# Reshaping a nanobody against RuvC

The starting design is a nanobody modelled against bacterial RuvC, the endonuclease that resolves Holliday junctions. It sits on a largely helical surface and makes mostly nonpolar contacts. All structures and binding effects described here come from computation, not from experiment.

Target sequence: MKIIGIDPGFGRMGYAIVEKTGQKEKLIEADCIQTKTGQKHEARLLQLGQSLETIIKKHKPQALAVEKLYFAKNQKTALAVAEARGVVLYLAGFYQLEVLEFSPLEIKMGLTGYGRADKNQIKKMLRLILKNNDLPKLDDATDAIAIALIGLSRAYPHLS

Starting nanobody: QVQLQESGGGLVQSGGSLRLSCAASRNISRFGVMGWYRQAPGNQRELVASILIIGFTVYVDSVKGRFTISRDIAENTVYLQMNSLNPEDTAVYYCKGVEAIGDYSYSYWGKGTQVTVSS

A model of the two together, with the target as the first chain:
Amino acid sequence: MKIIGIDPGFGRMGYAIVEKTGQKEKLIEADCIQTKTGQKHEARLLQLGQSLETIIKKHKPQALAVEKLYFAKNQKTALAVAEARGVVLYLAGFYQLEVLEFSPLEIKMGLTGYGRADKNQIKKMLRLILKNNDLPKLDDATDAIAIALIGLSRAYPHLS
Amino acid sequence: QVQLQESGGGLVQSGGSLRLSCAASRNISRFGVMGWYRQAPGNQRELVASILIIGFTVYVDSVKGRFTISRDIAENTVYLQMNSLNPEDTAVYYCKGVEAIGDYSYSYWGKGTQVTVSS
């Protein structure tokens, strides 16, 4: 069972491919899709979509887990993220991926038992769960790993 | 509304074993974390063990190696296997579940089950 986790973003989008084989979760790939700040807006969205499509075709996940949008302090950034998220959801629909959405609180609670966990606590738990000290350095990629693991646990609870 | 019901408590001699069960009225896969707490007379309620939805388990030092938390998601039940019991383990044991919905967390408690360990 293979799932792709997405930390949505316009300039930089984190993704992670996680697979459950038997009782073990395995990190297959995690990185970021980055776009150039000097390109036109529509060209950046196209680049995001083409890059994500390549990843989907390569790994053929059954489900896509993505963080819910939260209308916090920066509404202009939120609009660009929403557009990027729209590209993600379009591709999930096109490739018939099951879509799972989680709030930041759901992700933090499920990984650590605490809704107010910080980035370091989340990273420590990811290393323990995956038994892997070679997590990506970029926060967006590690956030995508967290989203993918929660998606895997919630969508396929009987495999745990 | 989620209801949690503990069972499996009782009287046991020192060195013995008990297995506690916590049956939930709804899918336990919706809880980010579930756990067991205990309260001895005159003391505050304290964490004993917890299990995260991802399967990771946490124990307080005093029970490590003796107690095992586990779950059966299909049966909506969380267990606490208690081995090598001693009189200091005597307490009321409570099941707790924590569910995150959006930006809010909700805690649910069972009514407790008495565990008494005699010398």

Numbering is sequential along each chain rather than following an antibody scheme. The binder's CDR1 reaches target G113 and P157, while CDR2 covers target G110 to T112, M125, L128 and I129. CDR3 lies along target L105, E106 and M109 and extends to Y70 and S103. Framework I73 also meets target P157.

Every substitution is in the binder, and each variant is compared with its parent, the best design up to that point.

## G32Y and I53L

G32 in CDR1 only grazes target M109 and G110, and I53 in CDR2 rests on G110. The pair of substitutions is predicted to outperform the parent and is carried forward.

Y32 lies against target E106, M109, G110 and R154, hydrogen bonding to E106 and R154. L53 reaches target I150 and S153, and the backbone of binder R30 bonds to R154. The tyrosine plausibly fills space that glycine left empty, although either substitution could contribute.

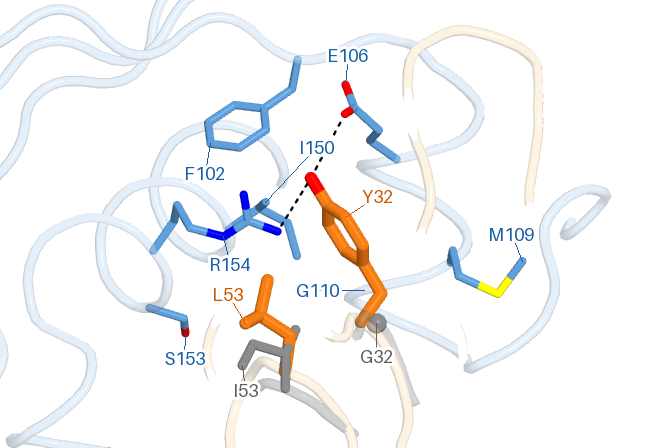
G32Y and I53L near target E106, M109, I150 and R154, with old side chains gray, new ones orange and target residues blue. In every panel, a dashed line is a polar contact in that particular model; only those that persist from model to model count as bonds in the text.

## Y32R and D103R

Y32 holds the contacts just described, and D103 in CDR3 hydrogen bonds to target Y70. Here two arginines lower predicted binding sharply.

No reliable pose emerges. Arginine at 32 would put positive charge beside target R154, a possible cause, but the substitution at 103 may matter too.

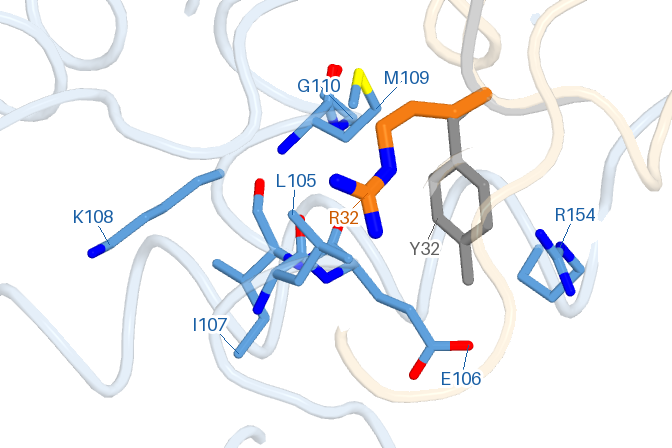
Y32R near target E106 and R154, with the variant laid onto the parent's pose.

## Y32F, V33I, L52F and L53Y

Besides Y32, this set changes V33, against target M109 and G113; L52, against T112; and L53, against I150 and S153. With it in place, the binder is predicted to fall far below the parent.

Its placement is uncertain. Removing the tyrosine hydroxyl while enlarging three side chains may cost both hydrogen bonds and fit.

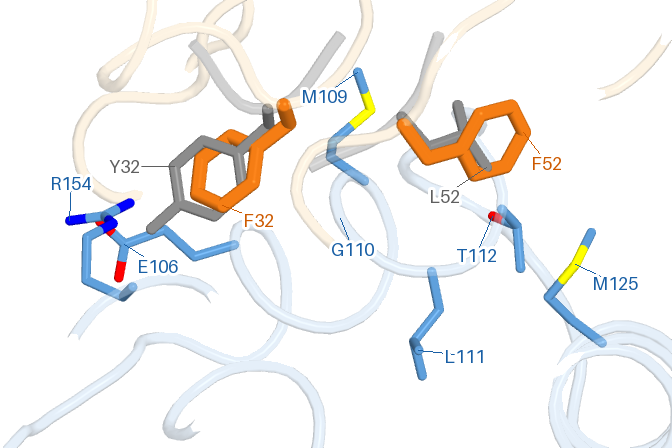
Y32F and L52F near target E106, T112 and R154.

## Y32I

This variant changes only the tyrosine that spans target E106 and R154. As modelled, isoleucine appears to impair binding severely.

The binder has no dependable pose. Because this substitution stands alone, it shows that hydrophobicity is not enough at 32. A short, branched side chain probably cannot supply the ring's reach or the hydroxyl's hydrogen bonds.

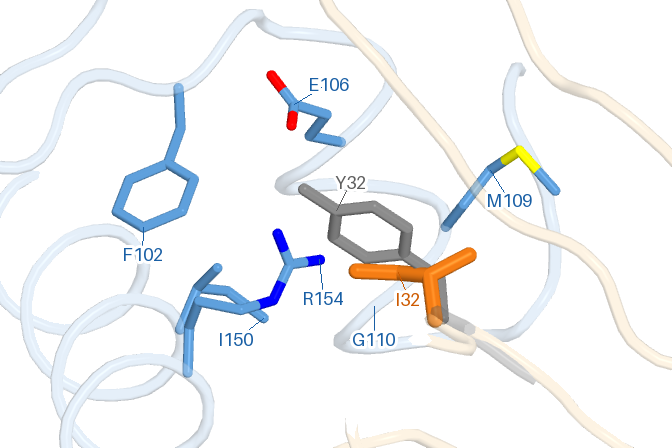
Y32I near target E106, M109 and R154.

## I101H

I101 in CDR3 makes only glancing contact with target E106. Tighter binding is computed for I101H, and this variant becomes the parent.

H101 is just as peripheral, and binder D103 loses its hydrogen bond to target Y70. The contacts do not explain the gain.

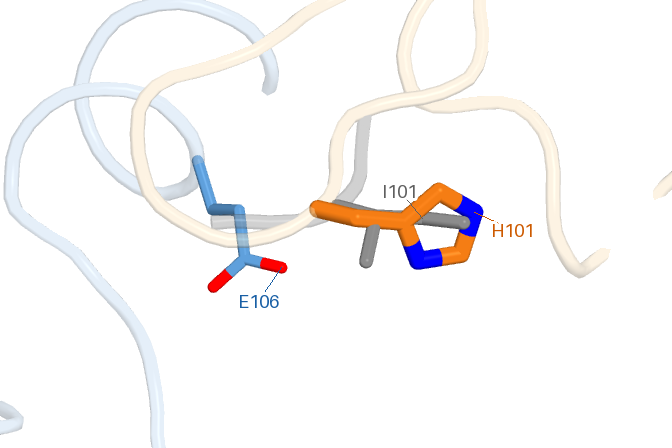
I101H beside target E106.

## R30G, Y32I, L53G and H101L

Binder R30 and Y32 both bond to target R154, L53 meets I150 and S153, and H101 skims E106. The set is predicted to underperform the parent by a wide margin.

No convincing pose is found. Y32I was already damaging alone, so little can be learned about the other substitutions.

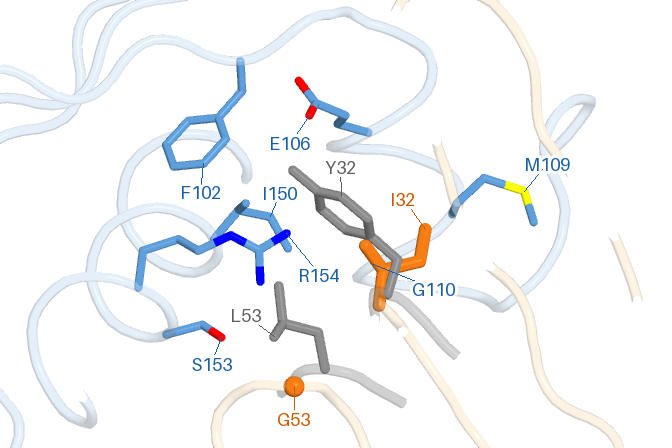
Y32I and L53G near target E106, I150, S153 and R154.

## I54V, F56Y, D103M and Y104E

In CDR2, I54 contacts target L111 and I129, and F56 contacts M125 and L128. In CDR3, D103 rests on target Y70 and Y104 brushes L105. Here the substitutions raise predicted binding, and all four are kept.

V54, Y56 and E104 retain their predecessors' partners, while M103 spreads across target Y70, P104 and L105. A flexible, nonpolar methionine may suit that patch better than aspartate, though its contribution is not isolated.

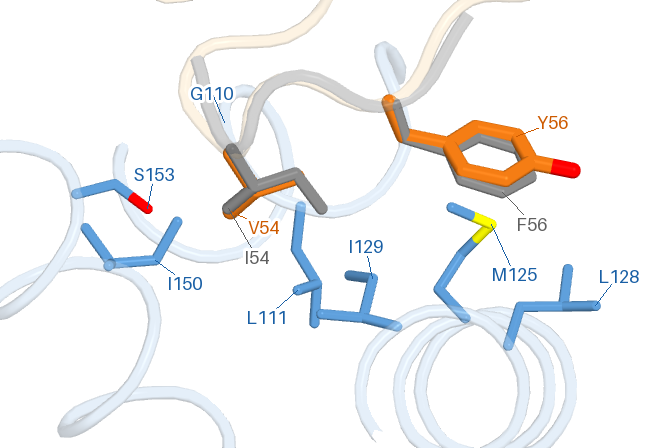
I54V and F56Y near target L111, M125, L128 and I129.

## L52Q, A100N, G102I and M103H

L52 meets target T112, and A100 lightly touches L105 and E106. G102 makes a backbone hydrogen bond to target S103, and M103 covers the Y70 patch. With these four replaced, the binder is expected to trail the parent badly.

The pose is unresolved. Added polarity at nonpolar contacts, or a branched residue constraining the loop at 102, could be responsible.

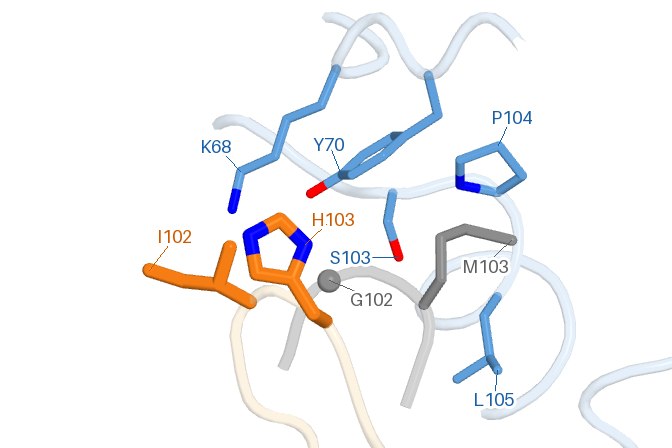
M103H and G102I near target Y70, S103 and L105, with the variant laid onto the parent's pose.

## L53W, H101Y, M103V and E104W

L53 sits against target G110, I150 and S153, and M103 against Y70, P104 and L105; H101 and E104 are marginal. In the model, this combination appears to impair binding greatly.

W53 keeps G110 but trades I150 and S153 for target F102 and R154. V103 retains only Y70, and neither Y101 nor W104 gains a firm contact. Tryptophan may be too large for its site and valine too short.

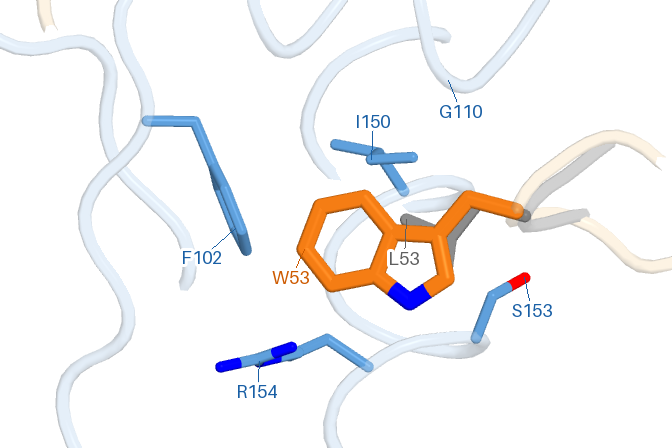
L53W among target F102, G110, I150, S153 and R154.

## V54D and G55L

V54 lies on target L111 and I129, while neighbouring G55 has no lasting partner. Much weaker binding is computed for this pair.

D54 loses the hydrophobic contacts, and binder I73 leaves target P157, although L55 finds E25 and S153. The likely cost is placing a carboxylate at a site suited to valine or isoleucine.

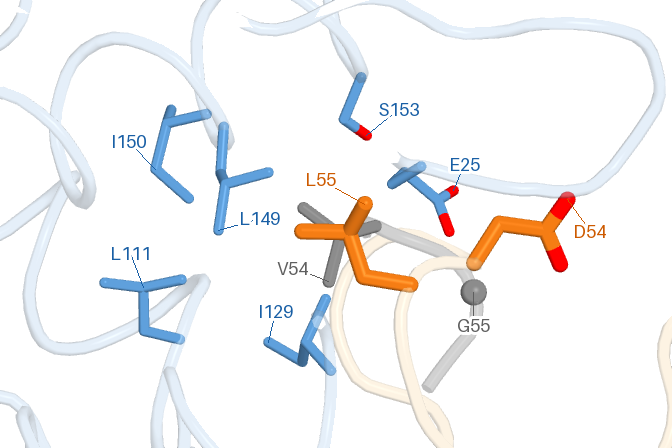
V54D and G55L near target E25, L111, I129 and S153, with the parent laid onto the new pose.

## S29Y and G102S

S29 in CDR1 grazes target R154, and the G102 backbone bonds to target S103. The variant is predicted to underperform the parent.

Yet Y29 gains contact with target S153 and P157 and a backbone hydrogen bond to R154. S102 keeps the S103 bond and adds one to Y70. These added contacts leave the decline unexplained.

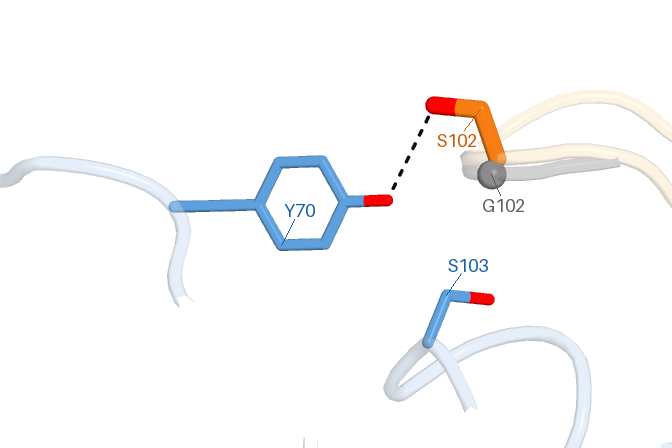
G102S beside target Y70 and S103.

## Y32E, G55D, Y56V and G102S

Y32 contacts target E106 and R154, Y56 covers M125 and L128, G102 bonds to S103, and G55 has no consistent contact. Here the substitutions lower predicted binding steeply.

No trustworthy pose results. Glutamate at 32 may be repelled by target E106, and valine offers less surface at 56, but the causes cannot be separated.

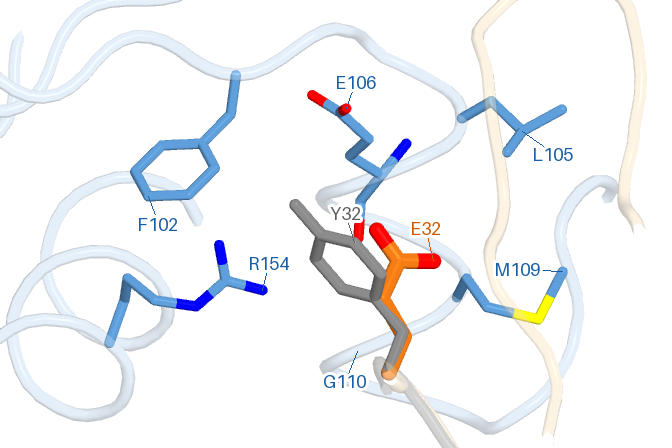
Y32E near target E106 and R154, with the variant laid onto the parent's pose.

## G55H

G55 lies in CDR2 without a regular partner on the target. With histidine in place, the binder is predicted to roughly match the parent, which is retained.

H55 reaches target H158. The site evidently has room for this side chain, but the loop contact seems to add little.

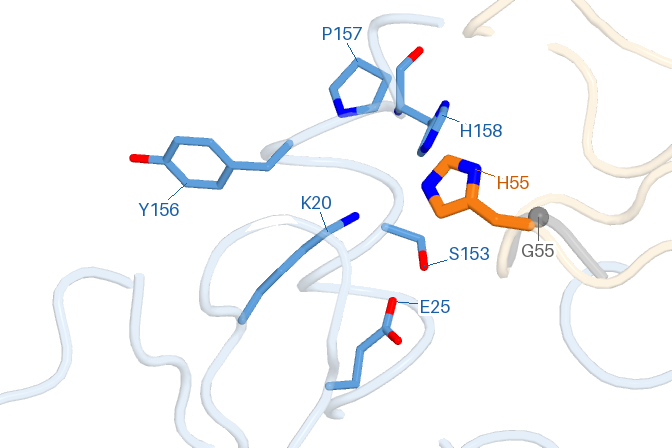
G55H near target E25, P157 and H158.

## S29A, V33L, G55E and E104I

V33 contacts target M109 and G113, whereas S29, G55 and E104 touch the target lightly or inconsistently. Modelled together, the substitutions appear to impair binding heavily.

The binder cannot be placed reliably. Crowding at 33 is one possibility, consistent with the earlier set containing V33I, but neither variant isolates it.

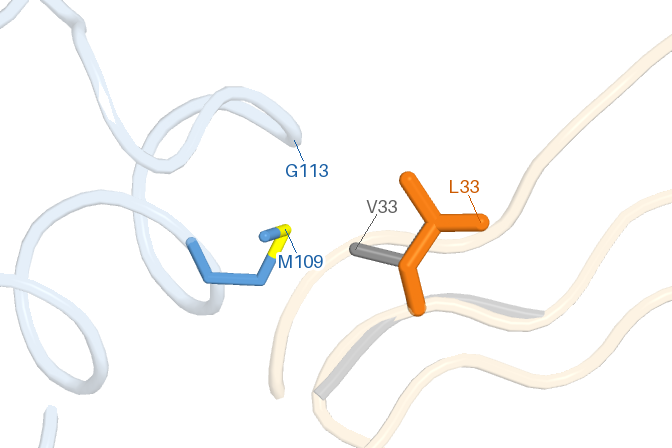
V33L near target M109 and G113, with the variant laid onto the parent's pose.

## Y32T and Y56W

Y32 spans target E106, M109, G110 and R154, and Y56 rests on M125 and L128. The computed result is far weaker binding.

T32 keeps only M109, while W56 retains both partners. A new backbone hydrogen bond between binder V54 and target G110 does not compensate. Losing the ring and the R154 bond at 32 is the likelier cause.

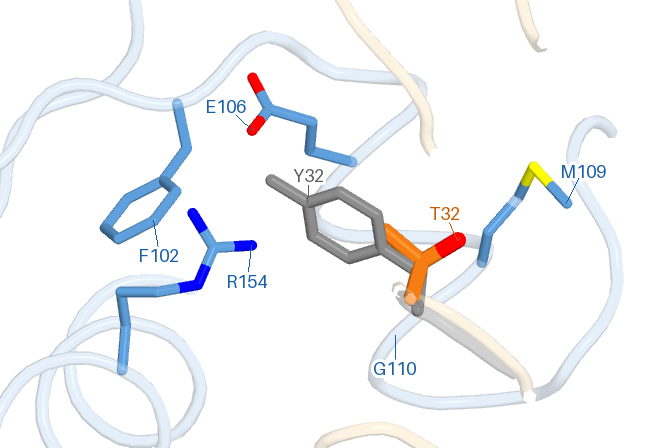
Y32T near target E106, M109 and R154.

## Y32F, L53P, Y56F and S105T

Y32 bonds to target R154, L53 contacts G110, I150 and S153, Y56 covers M125 and L128, and S105 in CDR3 skims L105 and M109. This set is predicted to fall well short of the parent.

F32 keeps E106, M109 and R154 but loses G110 and the hydrogen bond, and P53 keeps only G110. F56 holds its partners, and T105 rests on target L105. The missing hydroxyl at 32 and shortened reach at 53 are both plausible causes.

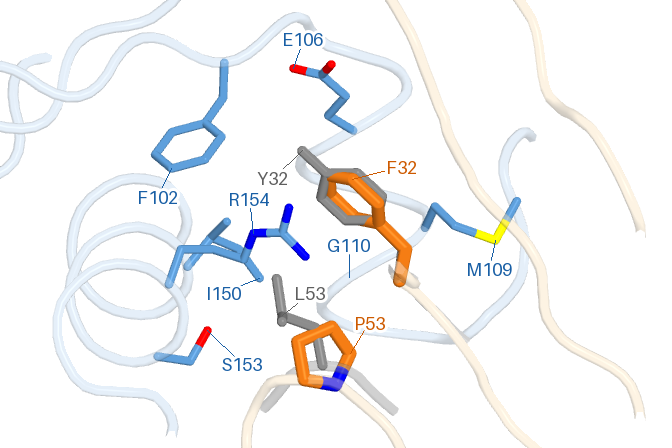
Y32F and L53P near target E106, G110, I150 and R154.

## The resulting design

The best design carries G32Y, I53L, I54V, F56Y, I101H, D103M and Y104E. It is predicted to bind far better than the starting nanobody, with moderate confidence in the modelled interface.

Final sequence: QVQLQESGGGLVQSGGSLRLSCAASRNISRFYVMGWYRQAPGNQRELVASILLVGYTVYVDSVKGRFTISRDIAENTVYLQMNSLNPEDTAVYYCKGVEAHGMESYSYWGKGTQVTVSS

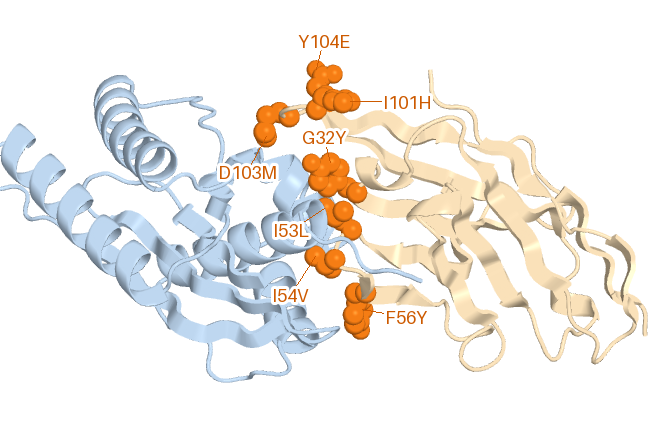
The final complex, with the target pale blue, the binder pale orange and side chains that differ from the start shown as orange spheres.

## What this target wants

The predictions most clearly favor tyrosine at binder position 32, with its ring against target E106, M109 and G110 and its hydrogen bond to R154. Every variant replacing it fares much worse, although only isoleucine is tested alone.

Around it, they favor moderately sized nonpolar side chains: V33 and V98 against target M109, L52 against T112, L53 against I150 and S153, V54 against L111 and I129, and I73 against P157 and H158. An aromatic residue at 56 covers target M125 and L128. In CDR3, the favored arrangement is H101, G102 with its backbone bond to target S103, and M103 across Y70, P104 and L105.

On the less certain evidence of combined substitutions, the predictions disfavor extra bulk at 33, 52 and 53, charge at 54, and replacing glycine at 102. Additional contacts at the edge of the site do not by themselves improve predicted binding.